# Mutating a minibinder against a Bacillota aspartate kinase

Target, an aspartate kinase from Bacillota (possibly a single domain): MNLSPKITTVSDITLITLQKCPSELKFIANIFQRIAKLGVDVDMISLAPTQGAYTSVSFTISDNNLDKILSFTSELRNQRQVSAVASSGNCKISVYDAGMIDSPGVAAEVFDVASTVHADIRLITTSEVDISLLVTAADFQETLNALTKRFHD

Starting design, an 89-residue minibinder: MPDEASFVLEQRVGNGYYYIFFHLDKETGEPSIEDILRSDEPSEEVDPSHLRPPDSEEEKRDAIKVLRRIAAKFPRLREAAEEAIRELQ

A model of the two together, with the target as the first chain:
């Protein structure tokens, strides 16, 4: 691999997982509309395969915005039995290189590195030029060092 | 008792995963802690049957670390976290 990607990091990230969420896209869209009206930026989003009428929706916010959505998660619990689990203090590591367009398999390389250090990857997102992974603070430094070593030779 | 929680905060310390079950009062919005449970692996469904309270002195110290992080980071949750710390000490 001859890529020399830029590796950047963001700390203090909360992962929100909404469990037993109605899978109807109208309902999911309303969730994110309401979060936006609270002034909370959402970053990484993941939607699990449906199981019956339900799915699991995960997304990230900055730690300092968690307080703004707590009442909203309580409403979801009361109205639709949606269970909210928040994991705070996570770190996002992003691997970027414009040349990734021509280099399939970078995600596989990132997973290989993460497996070597036994990282608990909480979420991963990709584009043609970027792969971002969310790890706990406990795994952050070891994962960052391993990725840097793999890609910054 | 997890069925009454408004939301759950998951926090990792070392190899332990700690689950703080919060309830928000419907009238005041005031948070309280319903339970503190842990596991050695992340719990995807946060299933209480696969979680247990911190039992050892090390696990109790780690639970206190989690509660201190919460109190420091989340002003709305600070009082509830500090009360739980006093109960564990």
């Amino acid at each position: 691999m001859n890529l020399s990607p830029k590796i950047t990091t963001v700390s203090d990230i909360t992962l929100i997982t909404l469990q037993k969420c109605p899978s109807e896209l109208k309902f999911i869209a309303n969730i994110f509309q309401r979060i936006a009206k609270l002034g909370v930026d959402v970053d990484m989003i993941s939607l699990a395969p449906t199981q019956g009428a339900y799915t699991s929706v995960s997304f990230t916010i900055s730690d300092n915005n968690l307080d703004k959505i707590l009442s909203f998660t309580s409403e979801l619990r009361n109205q639709r039995q949606v269970s909210a689990v928040a994991s705070s203090g996570n770190c996002k590591i992003s691997v970027y290189d414009a040349g990734m367009i021509d280099s399939p398999g970078v995600a596989a390389e990132v997973f290989d590195v993460a497996s070597t250090v036994h990282a608990d990857i909480r979420l991963i997102t990709t584009s043609e030029v970027d792969i971002s992974l969310l790890v706990t603070a406990a795994d952050f430094q070891e994962t960052l060092n391993a990725l840097t070593k793999r890609f910054h030779d | 008792m997890p069925d009454e929680a408004s939301f759950v905060l998951e926090q990792r310390v070392g190899n332990g995963y700690y689950y703080i079950f919060f309830h928000l009062d419907k009238e005041t919005g005031e948070p309280s802690i319903e339970d503190i449970l842990r596991s050695d692996e992340p719990s995807e469904e946060v299933d209480p049957s696969h979680l247990r309270p911190p039992d050892s002195e090390e696990e109790k110290r780690d639970a206190i670390k989690v509660l201190r992080r919460i109190a420091a980071k989340f002003p709305r949750l600070r009082e509830a976290a500090e009360e739980a710390i006093r109960e564990l000490q």

The binder's first strand pairs with the target's strand at Ala84 and Ala86. On one side lies the target helix bearing Asp63, Asp67, Leu70, Ser74 and Arg77, and on the other are the target's Asp120, Arg122 and Asp139. All structures and effects come from computation, with no experimental measurement.

Each round mutates the best design so far and is compared with it. Mutated residues belong to the binder, and the residues they contact belong to the target.

## Round 1: Tyr17→Trp + Val46→Ile + Leu77→Met

Tyr17 hydrogen-bonds to the target's Asp120, while Val46 and Leu77 rest against its Val85 and Leu70. Predicted binding stays put, so the starting design remains. Trp17 trades the hydrogen bond for packing against Asp120, Arg122 and Thr136, and Ile46 and Met77 keep the old partners.

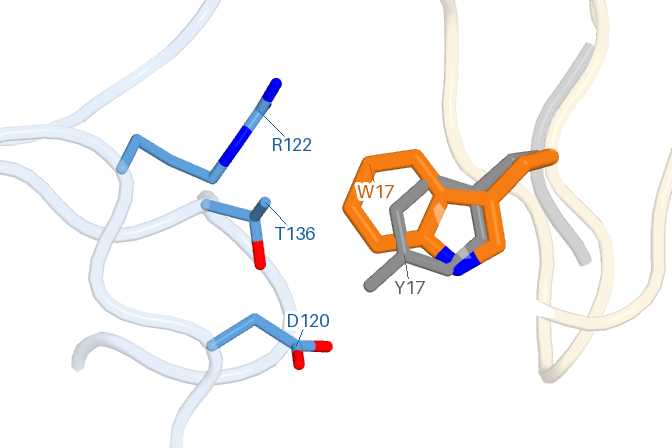
Tyr17→Trp beside target Asp120, Arg122 and Thr136, with the old side chain gray, the new one orange and the target's residues blue. Each close-up shows one of several predicted models, with close polar atoms joined by dashes; a bond that most other predictions lack is treated as absent in the text.

## Round 2: Glu4→Asp + Gln11→Pro + Arg76→Lys

Glu4 grazes the target's Arg77, Gln11 hydrogen-bonds to Ser88, and Arg76 bonds to Ser71 and the Asp67 backbone while lying against Leu70. Predicted affinity is lower. Pro11 and Lys76 lose those bonds, and Asp4 has no stable partner. Proline lacks a backbone NH and may also distort the pairing strand.

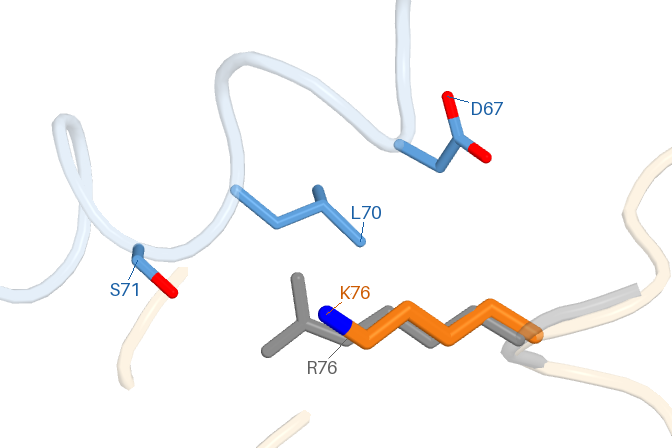
Arg76→Lys with target Asp67, Leu70 and Ser71.

## Round 3: Pro2→Trp + Phe7→Ile + Phe74→Lys

Pro2 brushes the target's Arg77, Phe7 covers Leu70, and Phe74 sits against Asp63, Leu66 and Ser88. The variant's modelled affinity decreases. Trp2 finds no partner, and Ile7 adds Ala84 and Ala86. Lys74 bonds to the Asp63 backbone but leaves Ser88, suggesting that a flexible chain fills this site less well than a ring.

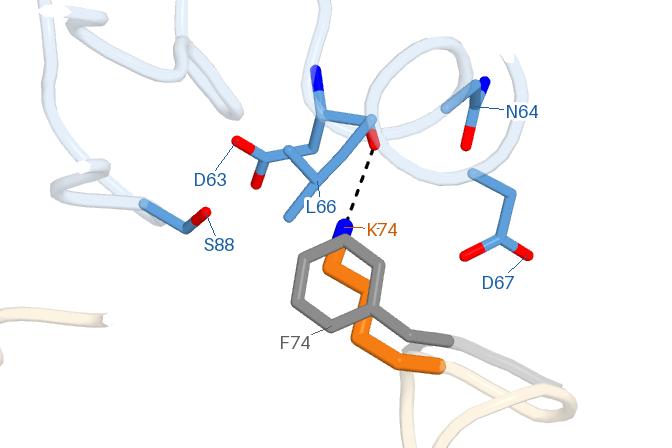
Phe74→Lys with target Asp63, Leu66, Asp67 and Ser88.

## Round 4: Asp3→Ser + Val46→Pro + Arg76→Glu

The Asp3 backbone bonds to the target's Arg77, Val46 meets Val85, and Arg76 spans Asp67, Leu70 and Ser71. Binding is predicted to be essentially unchanged, and the mutations are not kept. Pro46 retains Val85, Ser3 loses its bond, and Glu76 brings like charge near Asp67. New contacts from binder Glu10 to Ser87 and binder Glu45 to Gln19 may compensate.

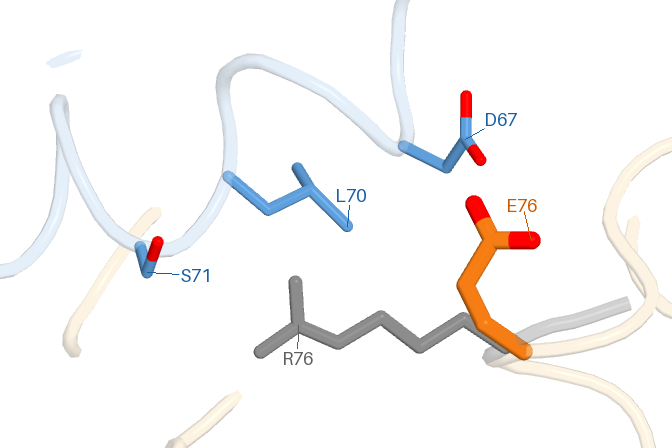
Arg76→Glu with target Asp67, Leu70 and Ser71.

## Round 5: Ala5→Asp + Glu10→Asn + Arg12→His

Ala5 lies at the fringe of the target's Arg77. On the pairing strand, Glu10 and Arg12 form salt bridges with Arg122 and Asp139. Predicted binding drops sharply. Asp5 bonds to Asn78, Asn10 to Ser87 and His12 to Thr136, but both salt bridges vanish. Neutral hydrogen bonds seem a poor substitute for these charge pairs.

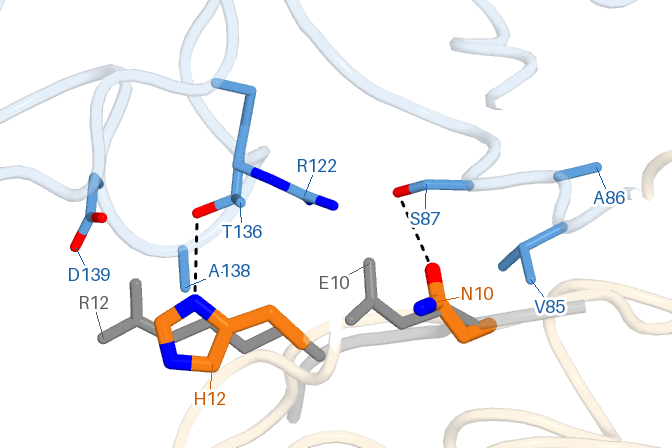
Glu10→Asn + Arg12→His with target Ser87, Arg122, Thr136 and Asp139.

## Round 6: Leu9→Val + Glu34→Leu + Phe74→His

Leu9 touches the target's Ala86, Glu34 has no stable partner, and Phe74 contacts Asp63, Leu66 and Ser88. Predicted affinity is higher, and this becomes the best design so far. Val9 largely withdraws from Ala86, and Leu34 makes no contact. His74 keeps Asp63 and Leu66 and hydrogen-bonds to Ser88, so a small polar ring plausibly suits this partly polar site. The backbones of binder Met1 and Pro2 also take over from Asp3 in bonding to Arg77.

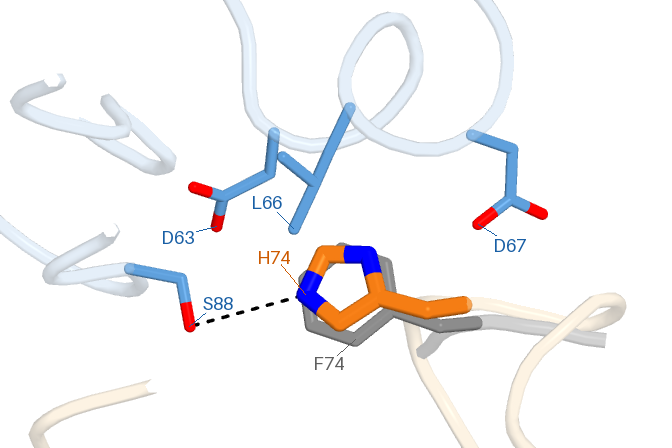
Phe74→His with target Asp63, Leu66, Asp67 and Ser88.

## Round 7: Ser6→Thr + Val46→Thr + His74→Asp

Ser6 rests on the target's Ser74, Val46 on Val85, and His74 on Asp63 and Leu66, with a bond to Ser88. Modelled affinity decreases steeply. Thr6 keeps its contact, but Thr46 and Asp74 only skim the surface. A carboxylate near the target's Asp63 and Asp67 is probably repelled, and a hydroxyl suits nonpolar Val85 poorly.

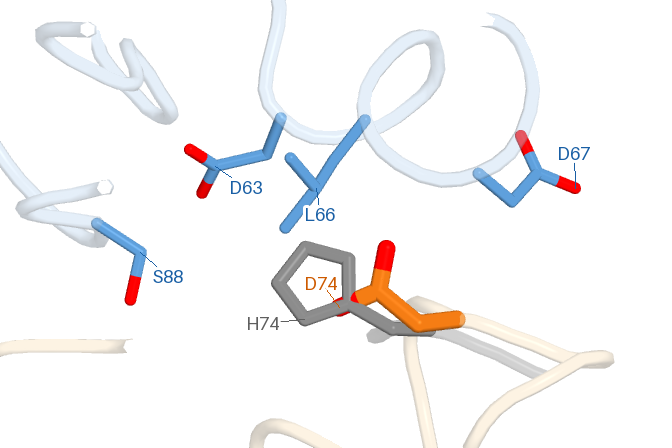
His74→Asp with target Asp63, Leu66, Asp67 and Ser88.

## Round 8: Glu44→Ala + His74→Tyr + Pro75→Ser

Glu44 has no stable contact in this model, His74 bonds to the target's Ser88, and Pro75 grazes Asp67. Binding is predicted to weaken. Yet Tyr74 bonds to Thr14 and Ser88, Ser75 to Asp67, and the Ala44 backbone to Gln19. The contacts do not explain the decline, though losing proline may loosen the start of the binder's second helix.

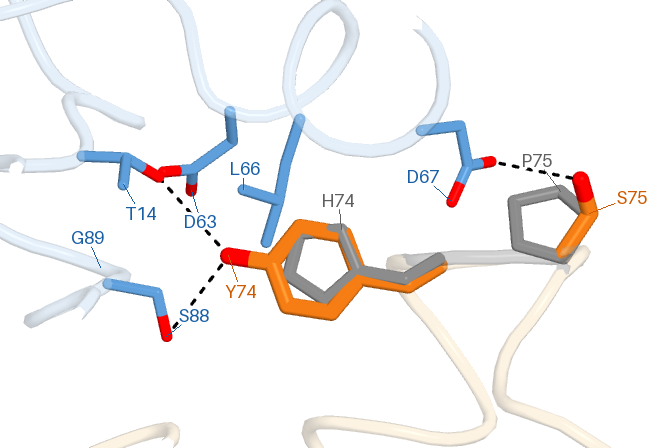
His74→Tyr + Pro75→Ser with target Thr14, Asp63, Leu66, Asp67 and Ser88.

## Round 9: Val8→Asp + Tyr17→Arg + Glu45→Val

Val8 pairs through its backbone with the target's Ala84 and Ala86, Tyr17 bonds to Asp120, and Glu45 brushes Gln19 and Lys20. Predicted binding falls heavily, and the complex cannot be modelled reliably enough to assign contacts. Aspartate is a poor strand former and costly to bury, so disrupted pairing is one possible cause.

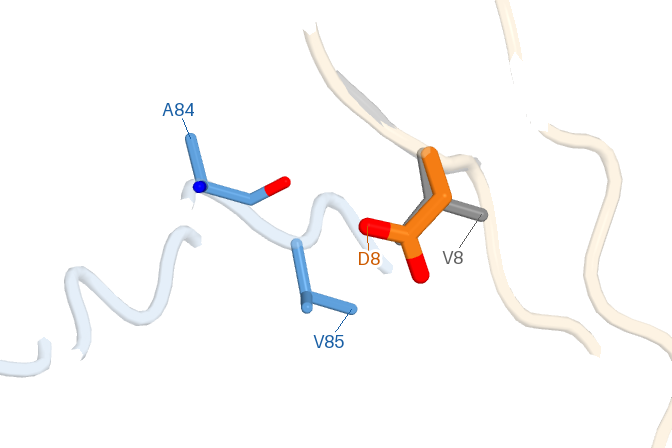
Val8→Asp with target Ala84 and Val85.

## Round 10: Met1→Leu + Arg12→Tyr + Glu45→Lys

Met1 contacts the target's Arg77 and Ser83, Arg12 engages Thr136, Ala138 and Asp139, and Glu45 lies loosely by Gln19 and Lys20. Computed affinity is lower. Leu1 preserves both partners, and Lys45 merely grazes Asp120. Tyr12 keeps only Ala138, making the lost salt bridge and Thr136 bond a likely cost. Binder His74 also loses its bond to Ser88.

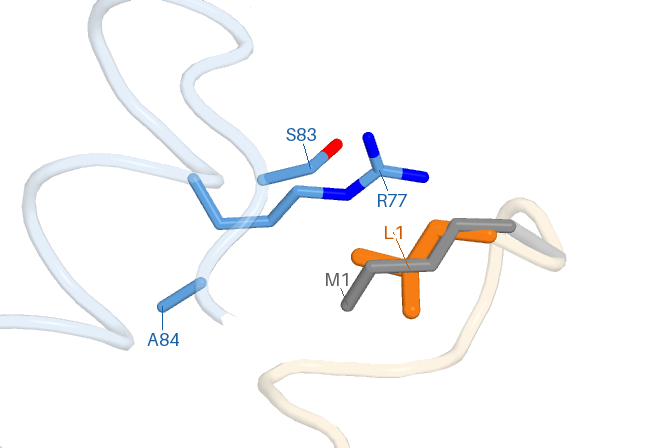
Met1→Leu with target Arg77, Ser83 and Ala84.

## Round 11: Met1→Ser + Glu10→Gln + Glu45→Leu

Met1 meets the target's Arg77 and Ser83, Glu10 forms the salt bridge with Arg122, and Glu45 is just within reach of Gln19 and Lys20. Predicted affinity decreases greatly. Ser1 detaches, and Leu45 settles against Gln19. Gln10 still hydrogen-bonds to Arg122 but carries no charge. Together with round 5, this suggests that the charge itself matters, although neither round isolates it.

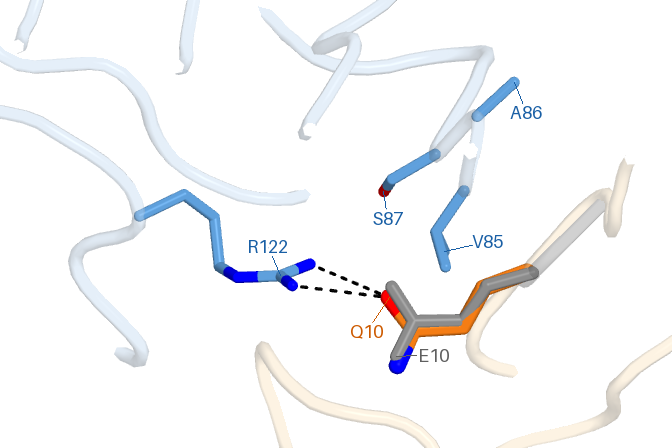
Glu10→Gln with target Ala86, Ser87 and Arg122.

## Round 12: Phe7→Leu + Asp55→Ser + His74→Phe

Phe7 lies against the target's Leu70 and Ala84, Asp55 has no stable partner, and His74 bonds to Ser88. Modelled binding is weaker. Leu7 loses Leu70, Ser55 makes no contact, and the restored Phe74 packs without the hydrogen bond. The binder's first two residues also release Arg77, so several losses may contribute.

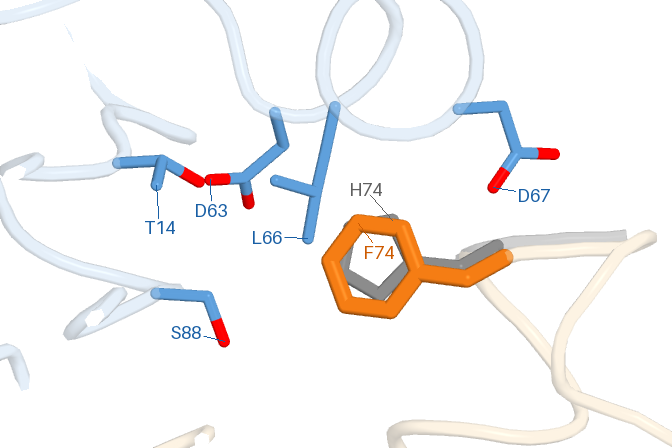
His74→Phe with target Asp63, Leu66 and Ser88.

## Round 13: Met1→Gly + Pro2→Ala + Ser6→Asp

The backbones of Met1 and Pro2 bond to the target's Arg77, Met1 also touches Ser83, and Ser6 rests on Ser74. Predicted binding goes down. Asp6 gains a hydrogen bond to Ser74, but Gly1 and Ala2 lose contact altogether. A more flexible N-terminus probably holds the target less well.

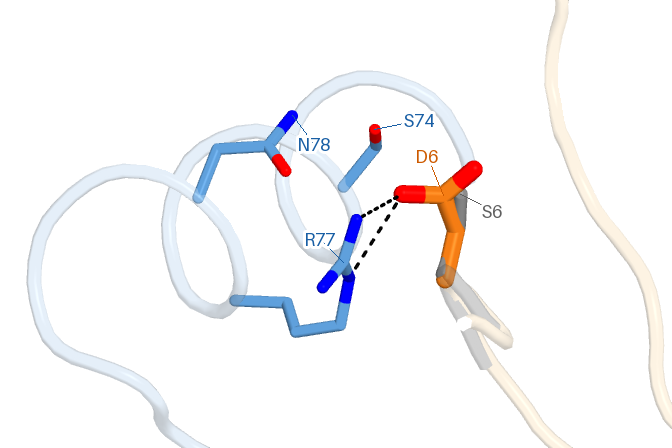
Ser6→Asp with target Ser74, Arg77 and Asn78.

## Round 14: Gln11→Leu + Leu24→Met + Val46→Pro

Gln11 hydrogen-bonds to the target's Ser88, Leu24 touches Ser71 and Ser74, and Val46 meets Val85. Predicted affinity is higher, and this becomes the best design so far. Leu11 packs against Ser88, Met24 reaches Leu70 as well as Ser74, and Pro46 keeps Val85. Binder Glu10 adds a backbone bond to Ser88, and binder Glu45 settles on Gln19. Better nonpolar packing and longer strand pairing may both help.

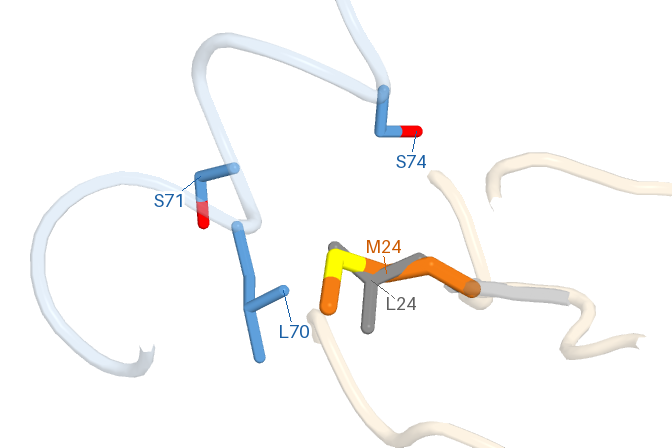
Leu24→Met with target Leu70, Ser71 and Ser74.

## Round 15: Ser6→Asp + Val8→Thr + Ile36→Val

Ser6 touches the target's Ser74, Val8 pairs with Ala84 and Ala86, and Ile36 has no stable partner. The variant's computed affinity decreases. All three positions keep much the same contacts, leaving the cause unclear. The binder's first two residues do release Arg77, and Thr8 adds a hydroxyl to a nonpolar stretch.

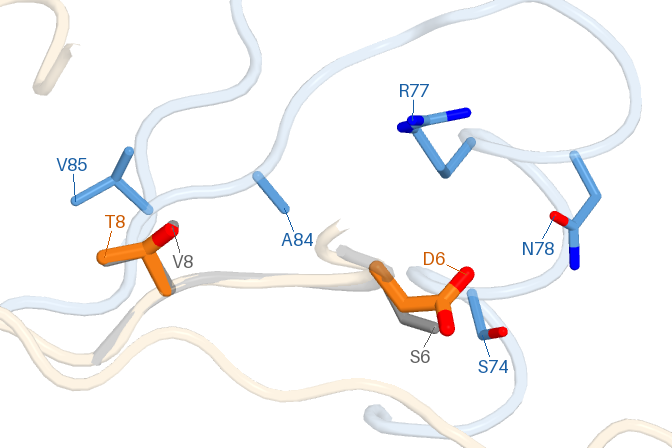
Val8→Thr + Ser6→Asp with target Ser74, Arg77, Ala84 and Val85.

## Round 16: Asp3→Tyr + Arg12→Ser + Arg76→Ile

Asp3 grazes the target's Arg77, Arg12 engages Thr136, Ala138 and Asp139, and Arg76 spans Asp67, Leu70 and Ser71. Binding is predicted to weaken. Tyr3 stays peripheral, Ser12 loses the salt bridge and hydrogen bond, and Ile76 retains only Asp67. Because round 4 tolerates the loss of Arg76, position 12 is the likelier cause.

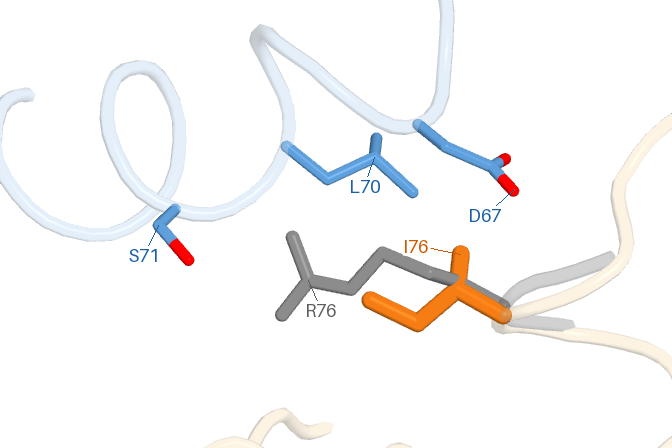
Arg76→Ile with target Asp67, Leu70 and Ser71.

## Round 17: Met1→Gly + Ser6→Asp + Leu11→Asp

Met1 contacts the target's Arg77 and Ser83, Ser6 touches Ser74, and Leu11 covers Ser88. Predicted binding goes down. Asp6 bonds to Ser74, but Gly1 and Asp11 have no stable partners, and binder Glu10 leaves Ser87. The new bond apparently cannot offset the packing lost at both ends of this segment.

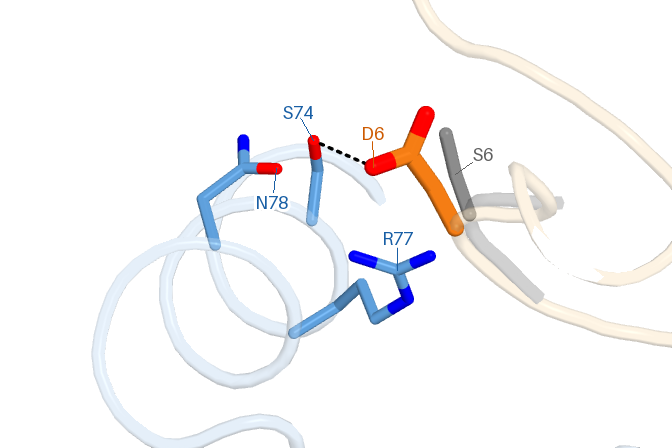
Ser6→Asp with target Ser74, Arg77 and Asn78.

## Round 18: Asp3→Asn + Phe7→Ile + Glu44→Pro

Asp3 brushes the target's Arg77, Phe7 covers Leu70, and the Glu44 backbone bonds to Gln19. Modelled affinity is lower. Pro44 keeps that bond, Ile7 adds Ala84 and Ala86, and the Asn3 backbone bonds to Arg77 in place of Met1 and Pro2. The displaced N-terminus or the missing aromatic ring may outweigh the added contacts.

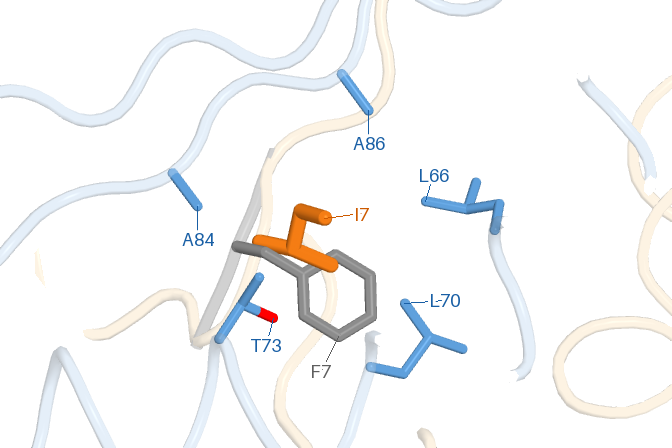
Phe7→Ile with target Leu70, Ala84 and Ala86.

## The final design

The best design overall comes from round 14 and is predicted to bind far better than the start, with a confidently modelled interface. It carries Leu9→Val + Glu34→Leu + Phe74→His from round 6 and Gln11→Leu + Leu24→Met + Val46→Pro from round 14.

Final sequence: MPDEASFVVELRVGNGYYYIFFHMDKETGEPSILDILRSDEPSEEPDPSHLRPPDSEEEKRDAIKVLRRIAAKHPRLREAAEEAIRELQ

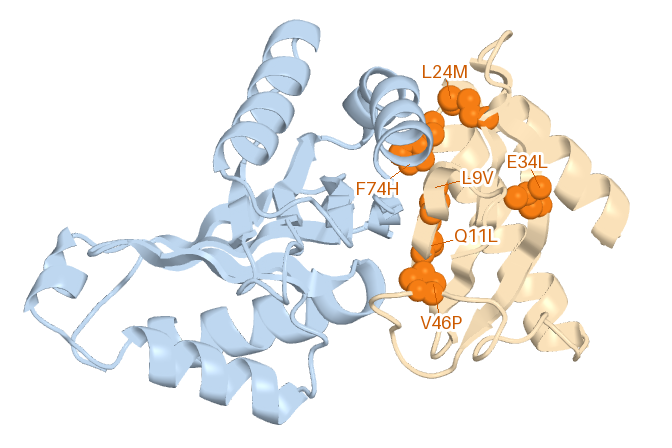
The final complex, with the target pale blue, the binder pale orange and the side chains that differ from the start as orange spheres.

## What the predictions favor against this target

Every round combines mutations, so preferences at single positions are inferences. The predictions favor a binder strand paired with the target's Ala84, Ala86 and Ser88, with valine at position 8 and leucine at 11. That strand should offer opposite charges to the target's Arg122 and Asp139 through Glu10 and Arg12, since every variant replacing either is predicted to bind worse.

Along the target's helix, the predictions favor nonpolar Phe7, Met24 and Leu77 around Leu70, and a compact polar ring, His74, between Asp63, Leu66 and Ser88. Binder Met1 and Pro2 hold the target's Arg77, and a nonpolar residue at position 46 suits its Val85. Binder Lys73 bridges to the target's Asp12 and Asp63 but is untested, while positions 17 and 76 show some tolerance.

Changes to avoid include neutralizing positions 10 or 12, shrinking Met1, removing the ring at 7, and placing proline at 11 or aspartate at 6, 8, 11 or 74. Extra hydrogen bonds alone do not reliably improve predicted binding.